Side-chain variants of an antibody Fv against Pseudomonas prophage PssSM-01

The surface covered by the binder on the Pseudomonas prophage PssSM-01 protein was largely helical, with contributions from loops and strands, and it mixed aromatic and aliphatic side chains with charged ones. All structures and binding effects described here were computed rather than measured, and may be mistaken.

The target sequence was: MTEDQANYKRLLTLIEGAQWQAFTSEDGFALRALLLVGYIVTTVTGDGRTRLALTVKGTHYLNALRSEP

The starting antibody Fv was: VH: QVQLQQSGPRLVRPSQTLSLTCAISGDSVSTGGVEWSWIRQSPSRGLEWLGRTLYIYRFFNDYAVSVKSRITVNPDTSRNQFTLQLNSVTPEDTALYYCARARLGRSIDSADGFDYWGQGTLVTVSS VL: QSALTQPASVSGSPGQSITISCTGTSSDIGSYNSVNWYQQHPDKAPKVLLYEVSKRPSGVSSRFSGSKSGNTASLTISGLQAEDQADYHCSSYNKKKRWVFGGGTKLTVL

Co-folded model of the target and the binder:
């Protein structure tokens, strides 16, 4: 697993677990990449705030990353 | 169709703050999948990336290590622009300043270069 | 000091081929296929020639080609023409996802 793939796994895992406070300002480029390729989307949570969510494609990618040693 | 129009003072005294504005037409500062950057050019250092802002569900900023302690990039959605503030300037900050847009590349591990550039602003830092 | 090293100048005659190198560390250029090349004529903003090492935007001549091996990227211009006289810059994303540039190369067409 590359350093980039490990970082994408970390970000997708955080989004899956609704851990919105864990992102740093430096995560913007990687989050943009995941959004652009369709692994995540913006969504509105129950509190009315805009956040991120996994797509079906993103969930499949996360599962693939988790199956690699 | 995308145009970047720069404005701001061309002469700044040492120790003051350099401020430049980049107005965007034909696109939005909050467009997903792009980033908005400031880049400067001088004879001694060539092109030098300074920093960027990009929008996901909020704006995320990142800056070159060399200027990180002095720089702020401020997006403004209501005016569809983004600004550069560079504090505590010295004559070494004299340069031709550009704003520019870049898109992420066609794969998750790549990025396109800067496809749209402002017209450039020559800023002189001098007494 | 630029993070990426380019020769300061190169020259060639019309019809010849020339190559401009762009070298950096593994962290700055070797980790990704994110090398871009720009052409800049006097008093103009840079214009992207190649992206992702070797891909040409629509409207860029096939005389411009690119490659990368290890930590060195190369721009090759074949069939030199007078209008190719310009400055040429390389850029890359580094491991920290920040842009780095070369120092630029002045091409003179003799």
């Amino acid at each position: 697993m590359t350093e980039d793939q490990a970082n994408y796994k970390r970000l997708l895992t955080l989004i899956e677990g609704a851990q919105w406070q864990a992102f740093t300002s430096e995560d913007g480029f990687a989050l943009r990449a995941l959004l652009l390729v369709g692994y995540i989307v913006t969504t509105v949570t129950g509190d009315g705030r805009t956040r991120l969510a996994l797509t079906v494609k993103g969930t499949h990618y996360l599962n693939a990353l988790r199956s690699e040693p | 169709q995308v145009q970047l129009q720069q404005s701001g003072p061309r002469l700044v005294r040492p120790s003051q703050t350099l401020s430049l504005t980049c107005a965007i037409s034909g696109d939005s500062v909050s467009t997903g999948g792009v980033e908005w950057s400031w880049i400067r050019q001088s004879p001694s250092r060539g092109l030098e990336w300074l920093g960027r802002t990009l929008y996901i569900y909020r704006f995320f900023n990142d800056y070159a290590v060399s200027v990180k302690s002095r720089i702020t990039v401020n997006p403004d959605t209501s005016r569809n622009q983004f600004t550069l503030q560079l504090n505590s300037v010295t004559p070494e900050d004299t340069a031709l300043y550009y704003c520019a847009r870049a898109r992420l590349g066609r794969s998750i591990d790549s990025a396109d270069g800067f496809d749209y550039w402002g017209q450039g602003t020559l800023v002189t830092v001098s007494s | 000091q630029s993070a990426l090293t380019q020769p300061a100048s190169v020259s060639g005659s019309p019809g010849q081929s020339i190559t401009i190198s762009c070298t950096g560390t593994s962290s700055d250029i070797g980790s990704y296929n994110s090398v871009n090349w720009y052409q800049q004529h006097p008093d103009k903003a840079p214009k992207v020639l190649l992206y992702e090492v070797s891909k040409r935007p629509s409207g860029v001549s096939s005389r411009f080609s690119g490659s990368k091996s290890g930590n060195t990227a190369s721009l090759t211009i074949s069939g030199l023409q007078a209008e190719d006289q310009a400055d040429y810059h390389c850029s890359s994303y580094n491991k920290k996802k920040r842009w780095v540039f070369g120092g630029g190369t002045k091409l003179t067409v003799l």

Binder residues are marked heavy or light and numbered sequentially along each chain, not by an antibody scheme. Residues without a chain name belong to the target.

Judged against the starting design, the heavy I108V variant had a looser predicted hold on the target. In CDR-H3, the isoleucine had rested against Y8, A33, V37 and Y39. The variant could not be placed reliably, but valine may have been too short for this hydrophobic patch.

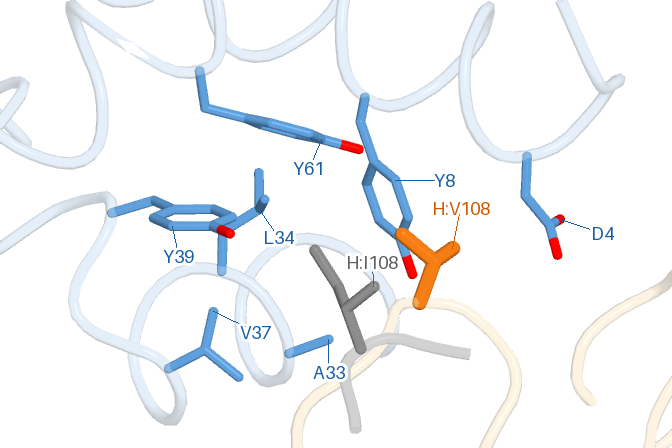
Heavy I108V laid onto the earlier design's pose near Y8, A33, V37 and Y39, with the old side chain gray, the new one orange and target residues blue. Only one of the repeated predictions is pictured each time, with dashes for its possible hydrogen bonds; only those that persist from model to model count as bonds in the text.

Heavy F60L, in CDR-H2, conferred diminished binding in the prediction. The phenylalanine had covered S25, G28 and L31. No dependable pose emerged for leucine, although a flat ring plausibly suited the helix surface exposed by a glycine.

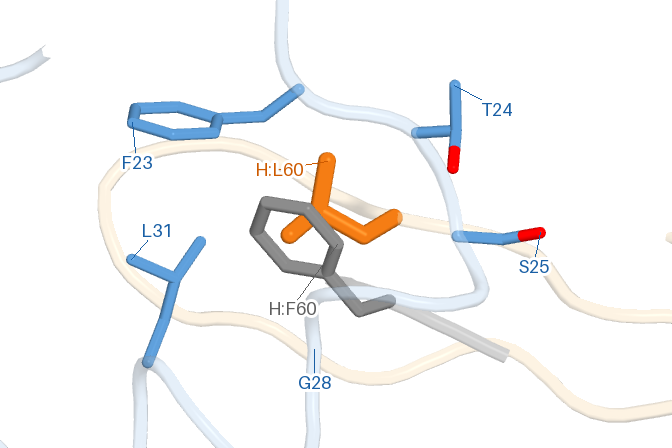
Heavy F60L beside S25, G28 and L31.

When heavy R58L was introduced, modelled binding was weakened. This CDR-H2 arginine had only grazed F23, and the variant's placement was uncertain, so the contacts did not explain the loss.

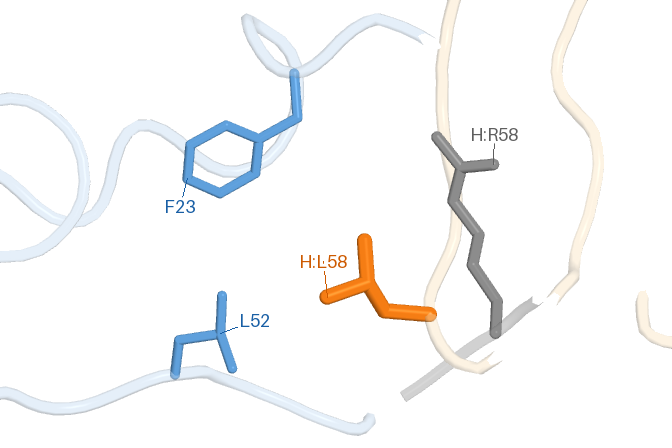
Heavy R58L with F23 and L52.

Heavy R103L was predicted to make the Fv bind worse. The CDR-H3 arginine had no persistent target contact, and the variant lacked a trustworthy pose. An indirect effect on loop shape was possible.

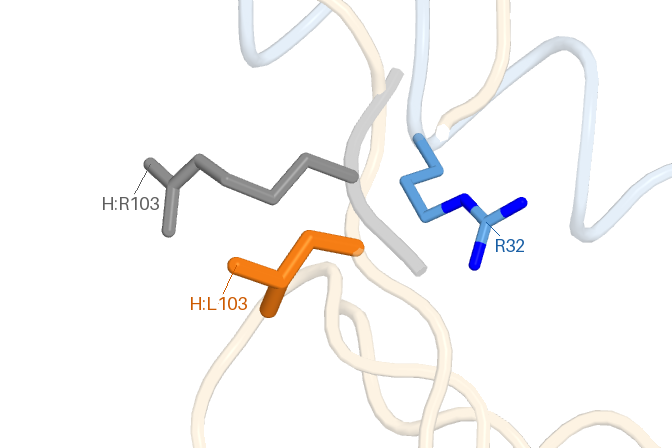
Heavy R103L near R32.

With heavy R52I in place, the binder was expected to bind less well. The CDR-H2 arginine had lain against F29, which a shorter, branched side chain might struggle to reach. The variant's position was too uncertain to confirm this.

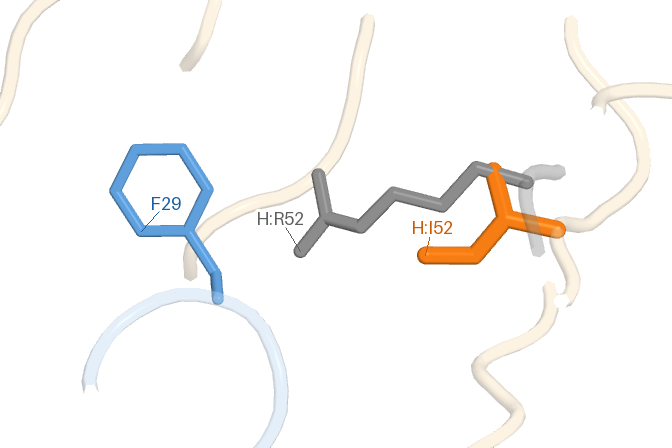
Heavy R52I beside F29.

The heavy I108L variant's computed hold was firmer, and it became the running best. Leucine retained Y8, A33 and V37 and exchanged Y39 for L34 and Y61. Elsewhere, heavy V34 gained a backbone hydrogen bond with R32, and heavy I56 met G28. Since the two side chains are isomers, the benefit probably came from shape, with leucine branching farther from the backbone.

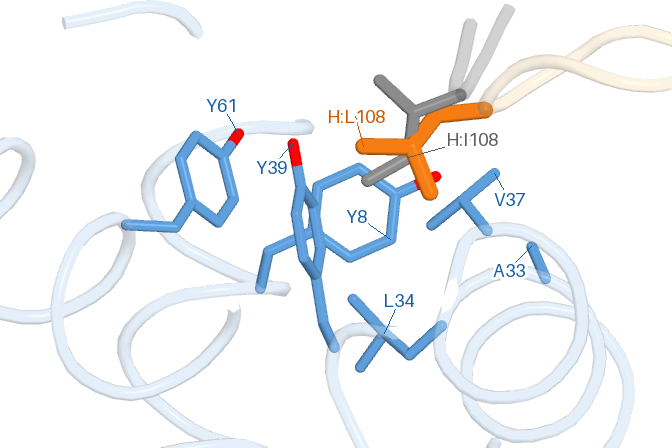
Heavy I108L among Y8, A33, L34, V37, Y39 and Y61.

Judged against this running best, light Y32F conferred diminished predicted binding. The CDR-L1 ring still touched D4 but lacked the hydroxyl that had hydrogen-bonded to it. That bond seemed to matter, although heavy L104 also lost contact with A33. A salt bridge gained between light K97 and D4 did not compensate.

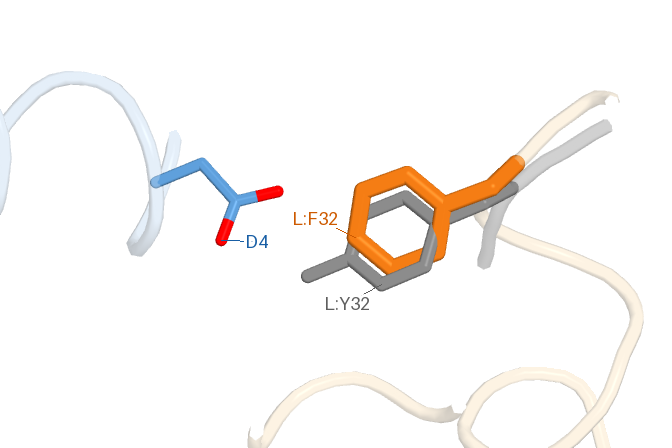
Light Y32F beside D4.

When heavy I56V was introduced, modelled binding was greatly improved, and the swap was carried forward alongside heavy I108L. The smaller CDR-H2 residue kept L31 and R32 while releasing G28. Heavy Y57 and heavy F60 both gained contact with F23, and light K97 paired with D4. Removing one methyl group may have let the neighbouring rings settle closer to the target.

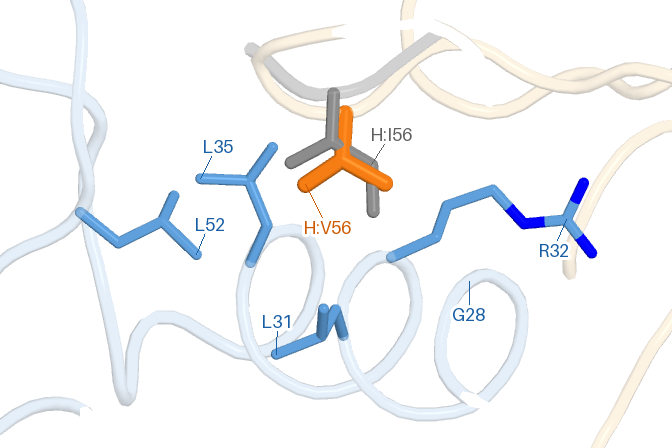
Heavy I56V with G28, L31 and R32.

The reversion heavy L108I was predicted to make the running best bind worse. Isoleucine kept Y8, A33, V37 and Y39 but gave up L34, Y61 and a backbone hydrogen bond with Y8. This supported the inference that leucine's shape fitted more of the patch.

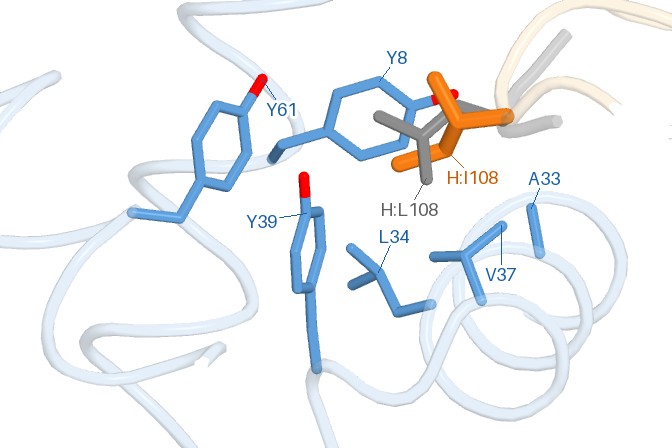
Heavy L108I among Y8, L34, V37 and Y61.

With heavy F60L placed in the current running best, the binder was expected to bind far worse. Phenylalanine had by then spanned F23, T24, S25, G28 and L31, whereas leucine reached only S25 and G28. A new backbone hydrogen bond between heavy N61 and S25 apparently could not replace the broad aromatic face.

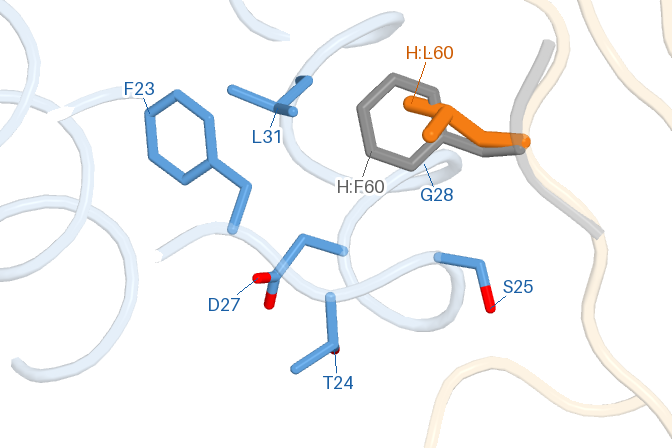
Heavy F60L with F23, T24, S25, G28 and L31.

The light K97L variant's predicted hold was much looser. In CDR-L3, lysine had both leaned on F29 and formed a salt bridge with D4. Leucine kept F29 and added A30 but could not pair with the acid, and heavy F60 and heavy L108 also lost contacts. Charge seemed more useful here than added hydrophobic surface.

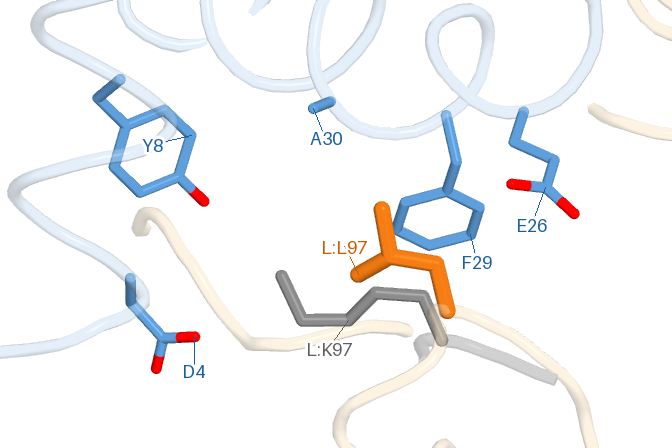
Light K97L near D4, F29 and A30.

Heavy Y57N conferred sharply diminished binding in the model. The CDR-H2 tyrosine had stretched between F23 in a loop and T50, R51 and L52 in a strand. Asparagine retained only T50 and L52, and was probably too small and polar to bridge the two.

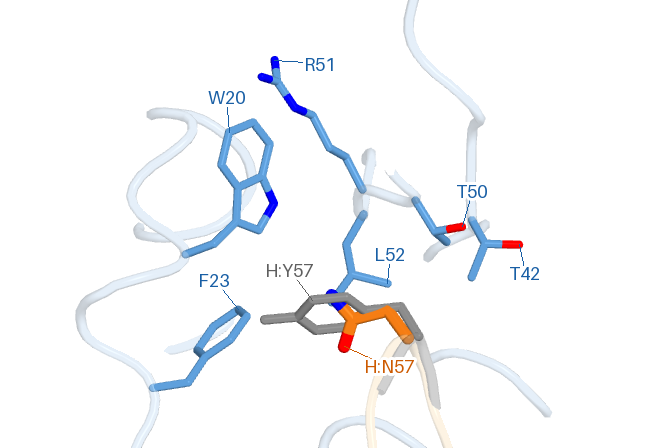
Heavy Y57N with F23, T50, R51 and L52.

When heavy E35V was introduced, computed binding was greatly weakened. The CDR-H1 glutamate had formed a salt bridge with R32, while valine lay against F29. Contacts gained by light K95 and light W99 did not offset the change, suggesting that R32 needed its countercharge.

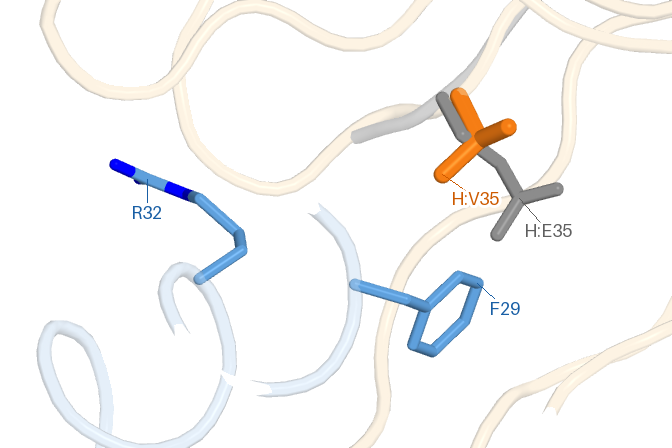
Heavy E35V beside F29 and R32.

Heavy E35Q was predicted to make the Fv bind far worse. Glutamine preserved roughly the size and polarity of glutamate, yet lost the R32 salt bridge and merely brushed F29. Together with the valine design, this pointed to the negative charge as the important property.

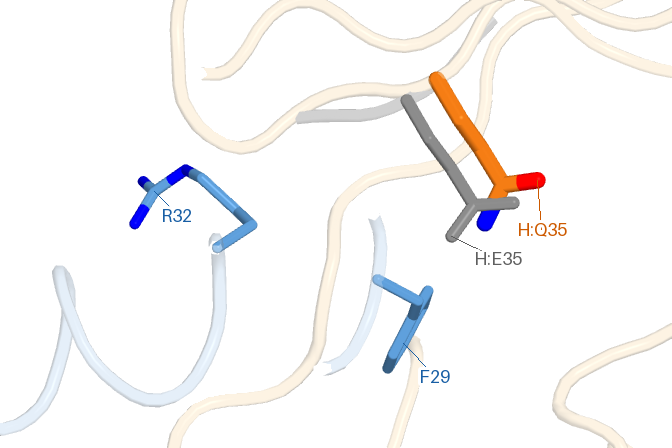
Heavy E35Q beside F29 and R32.

With heavy D109I in place, the binder was expected to bind about the same, and the swap was not kept. The CDR-H3 aspartate had hydrogen-bonded to Y8 while sitting near the like charge of D4. Isoleucine only skimmed D4, so relief of repulsion may have balanced the lost bond.

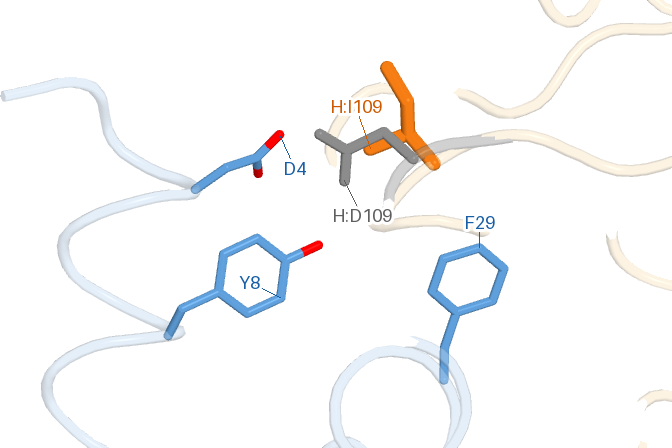
Heavy D109I near D4 and Y8.

The heavy R106K variant's modelled hold was neither firmer nor looser, and the running best stood. Both side chains made only glancing contact with V37, consistent with a peripheral CDR-H3 position that accepted either basic residue.

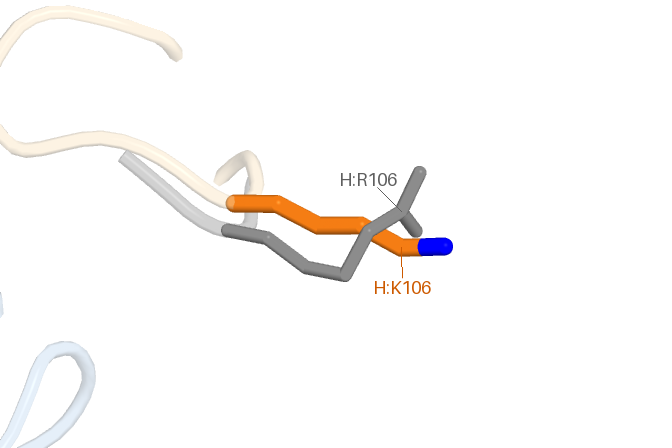
Heavy R106K, with no target residue close enough to be drawn.

Light Y93L conferred improved predicted binding and was retained. Both residues met F29 from CDR-L3, so the contact changes lay elsewhere. Heavy N61 gained a backbone hydrogen bond with S25, heavy D62 settled against E26 and heavy D109 against Y8, while heavy R52 left F29. The smaller side chain may have allowed the Fv to seat itself differently.

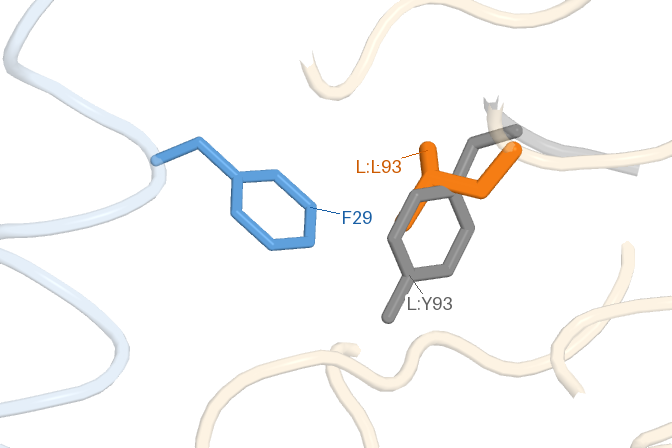
Light Y93L beside F29.

The best design overall combined heavy I56V, heavy I108L and light Y93L, and was predicted to bind far better than the start, with a confidently modelled interface.

Its sequence was: VH: QVQLQQSGPRLVRPSQTLSLTCAISGDSVSTGGVEWSWIRQSPSRGLEWLGRTLYVYRFFNDYAVSVKSRITVNPDTSRNQFTLQLNSVTPEDTALYYCARARLGRSLDSADGFDYWGQGTLVTVSS VL: QSALTQPASVSGSPGQSITISCTGTSSDIGSYNSVNWYQQHPDKAPKVLLYEVSKRPSGVSSRFSGSKSGNTASLTISGLQAEDQADYHCSSLNKKKRWVFGGGTKLTVL

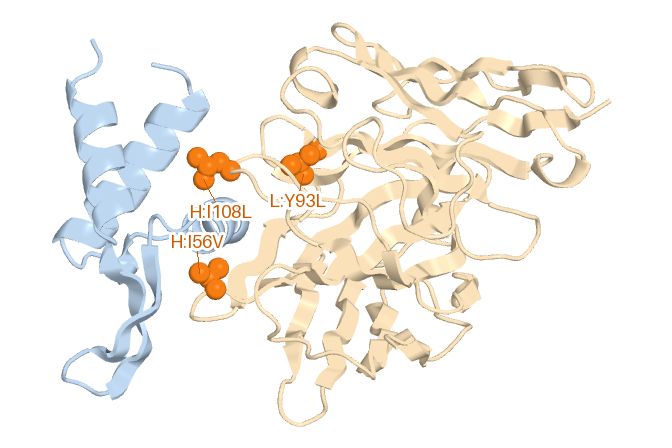
The whole final complex, with the target pale blue, the binder pale orange and side chains that differ from the start as orange spheres.

Taken together, the predictions favoured an interface carried mainly by CDR-H2 and CDR-H3. They preferred leucine to either beta-branched residue at heavy 108, against the patch around Y8, L34 and Y61. They also favoured aromatic rings at heavy 57 and heavy 60 around F23, a compact valine at heavy 56, and leucine over tyrosine at light 93 beside F29.

Among polar positions, the predictions favoured an acid at heavy 35 for R32, and a tyrosine hydroxyl at light 32 and a lysine at light 97 for D4, although neither salt bridge was evident in the final model. Heavy 106 and heavy 109 tolerated the swaps tried. The changes to avoid were shrinking the CDR-H2 rings, removing those polar partners and, on less certain structural grounds, replacing the arginines at heavy 52, 58 and 103 with aliphatic residues.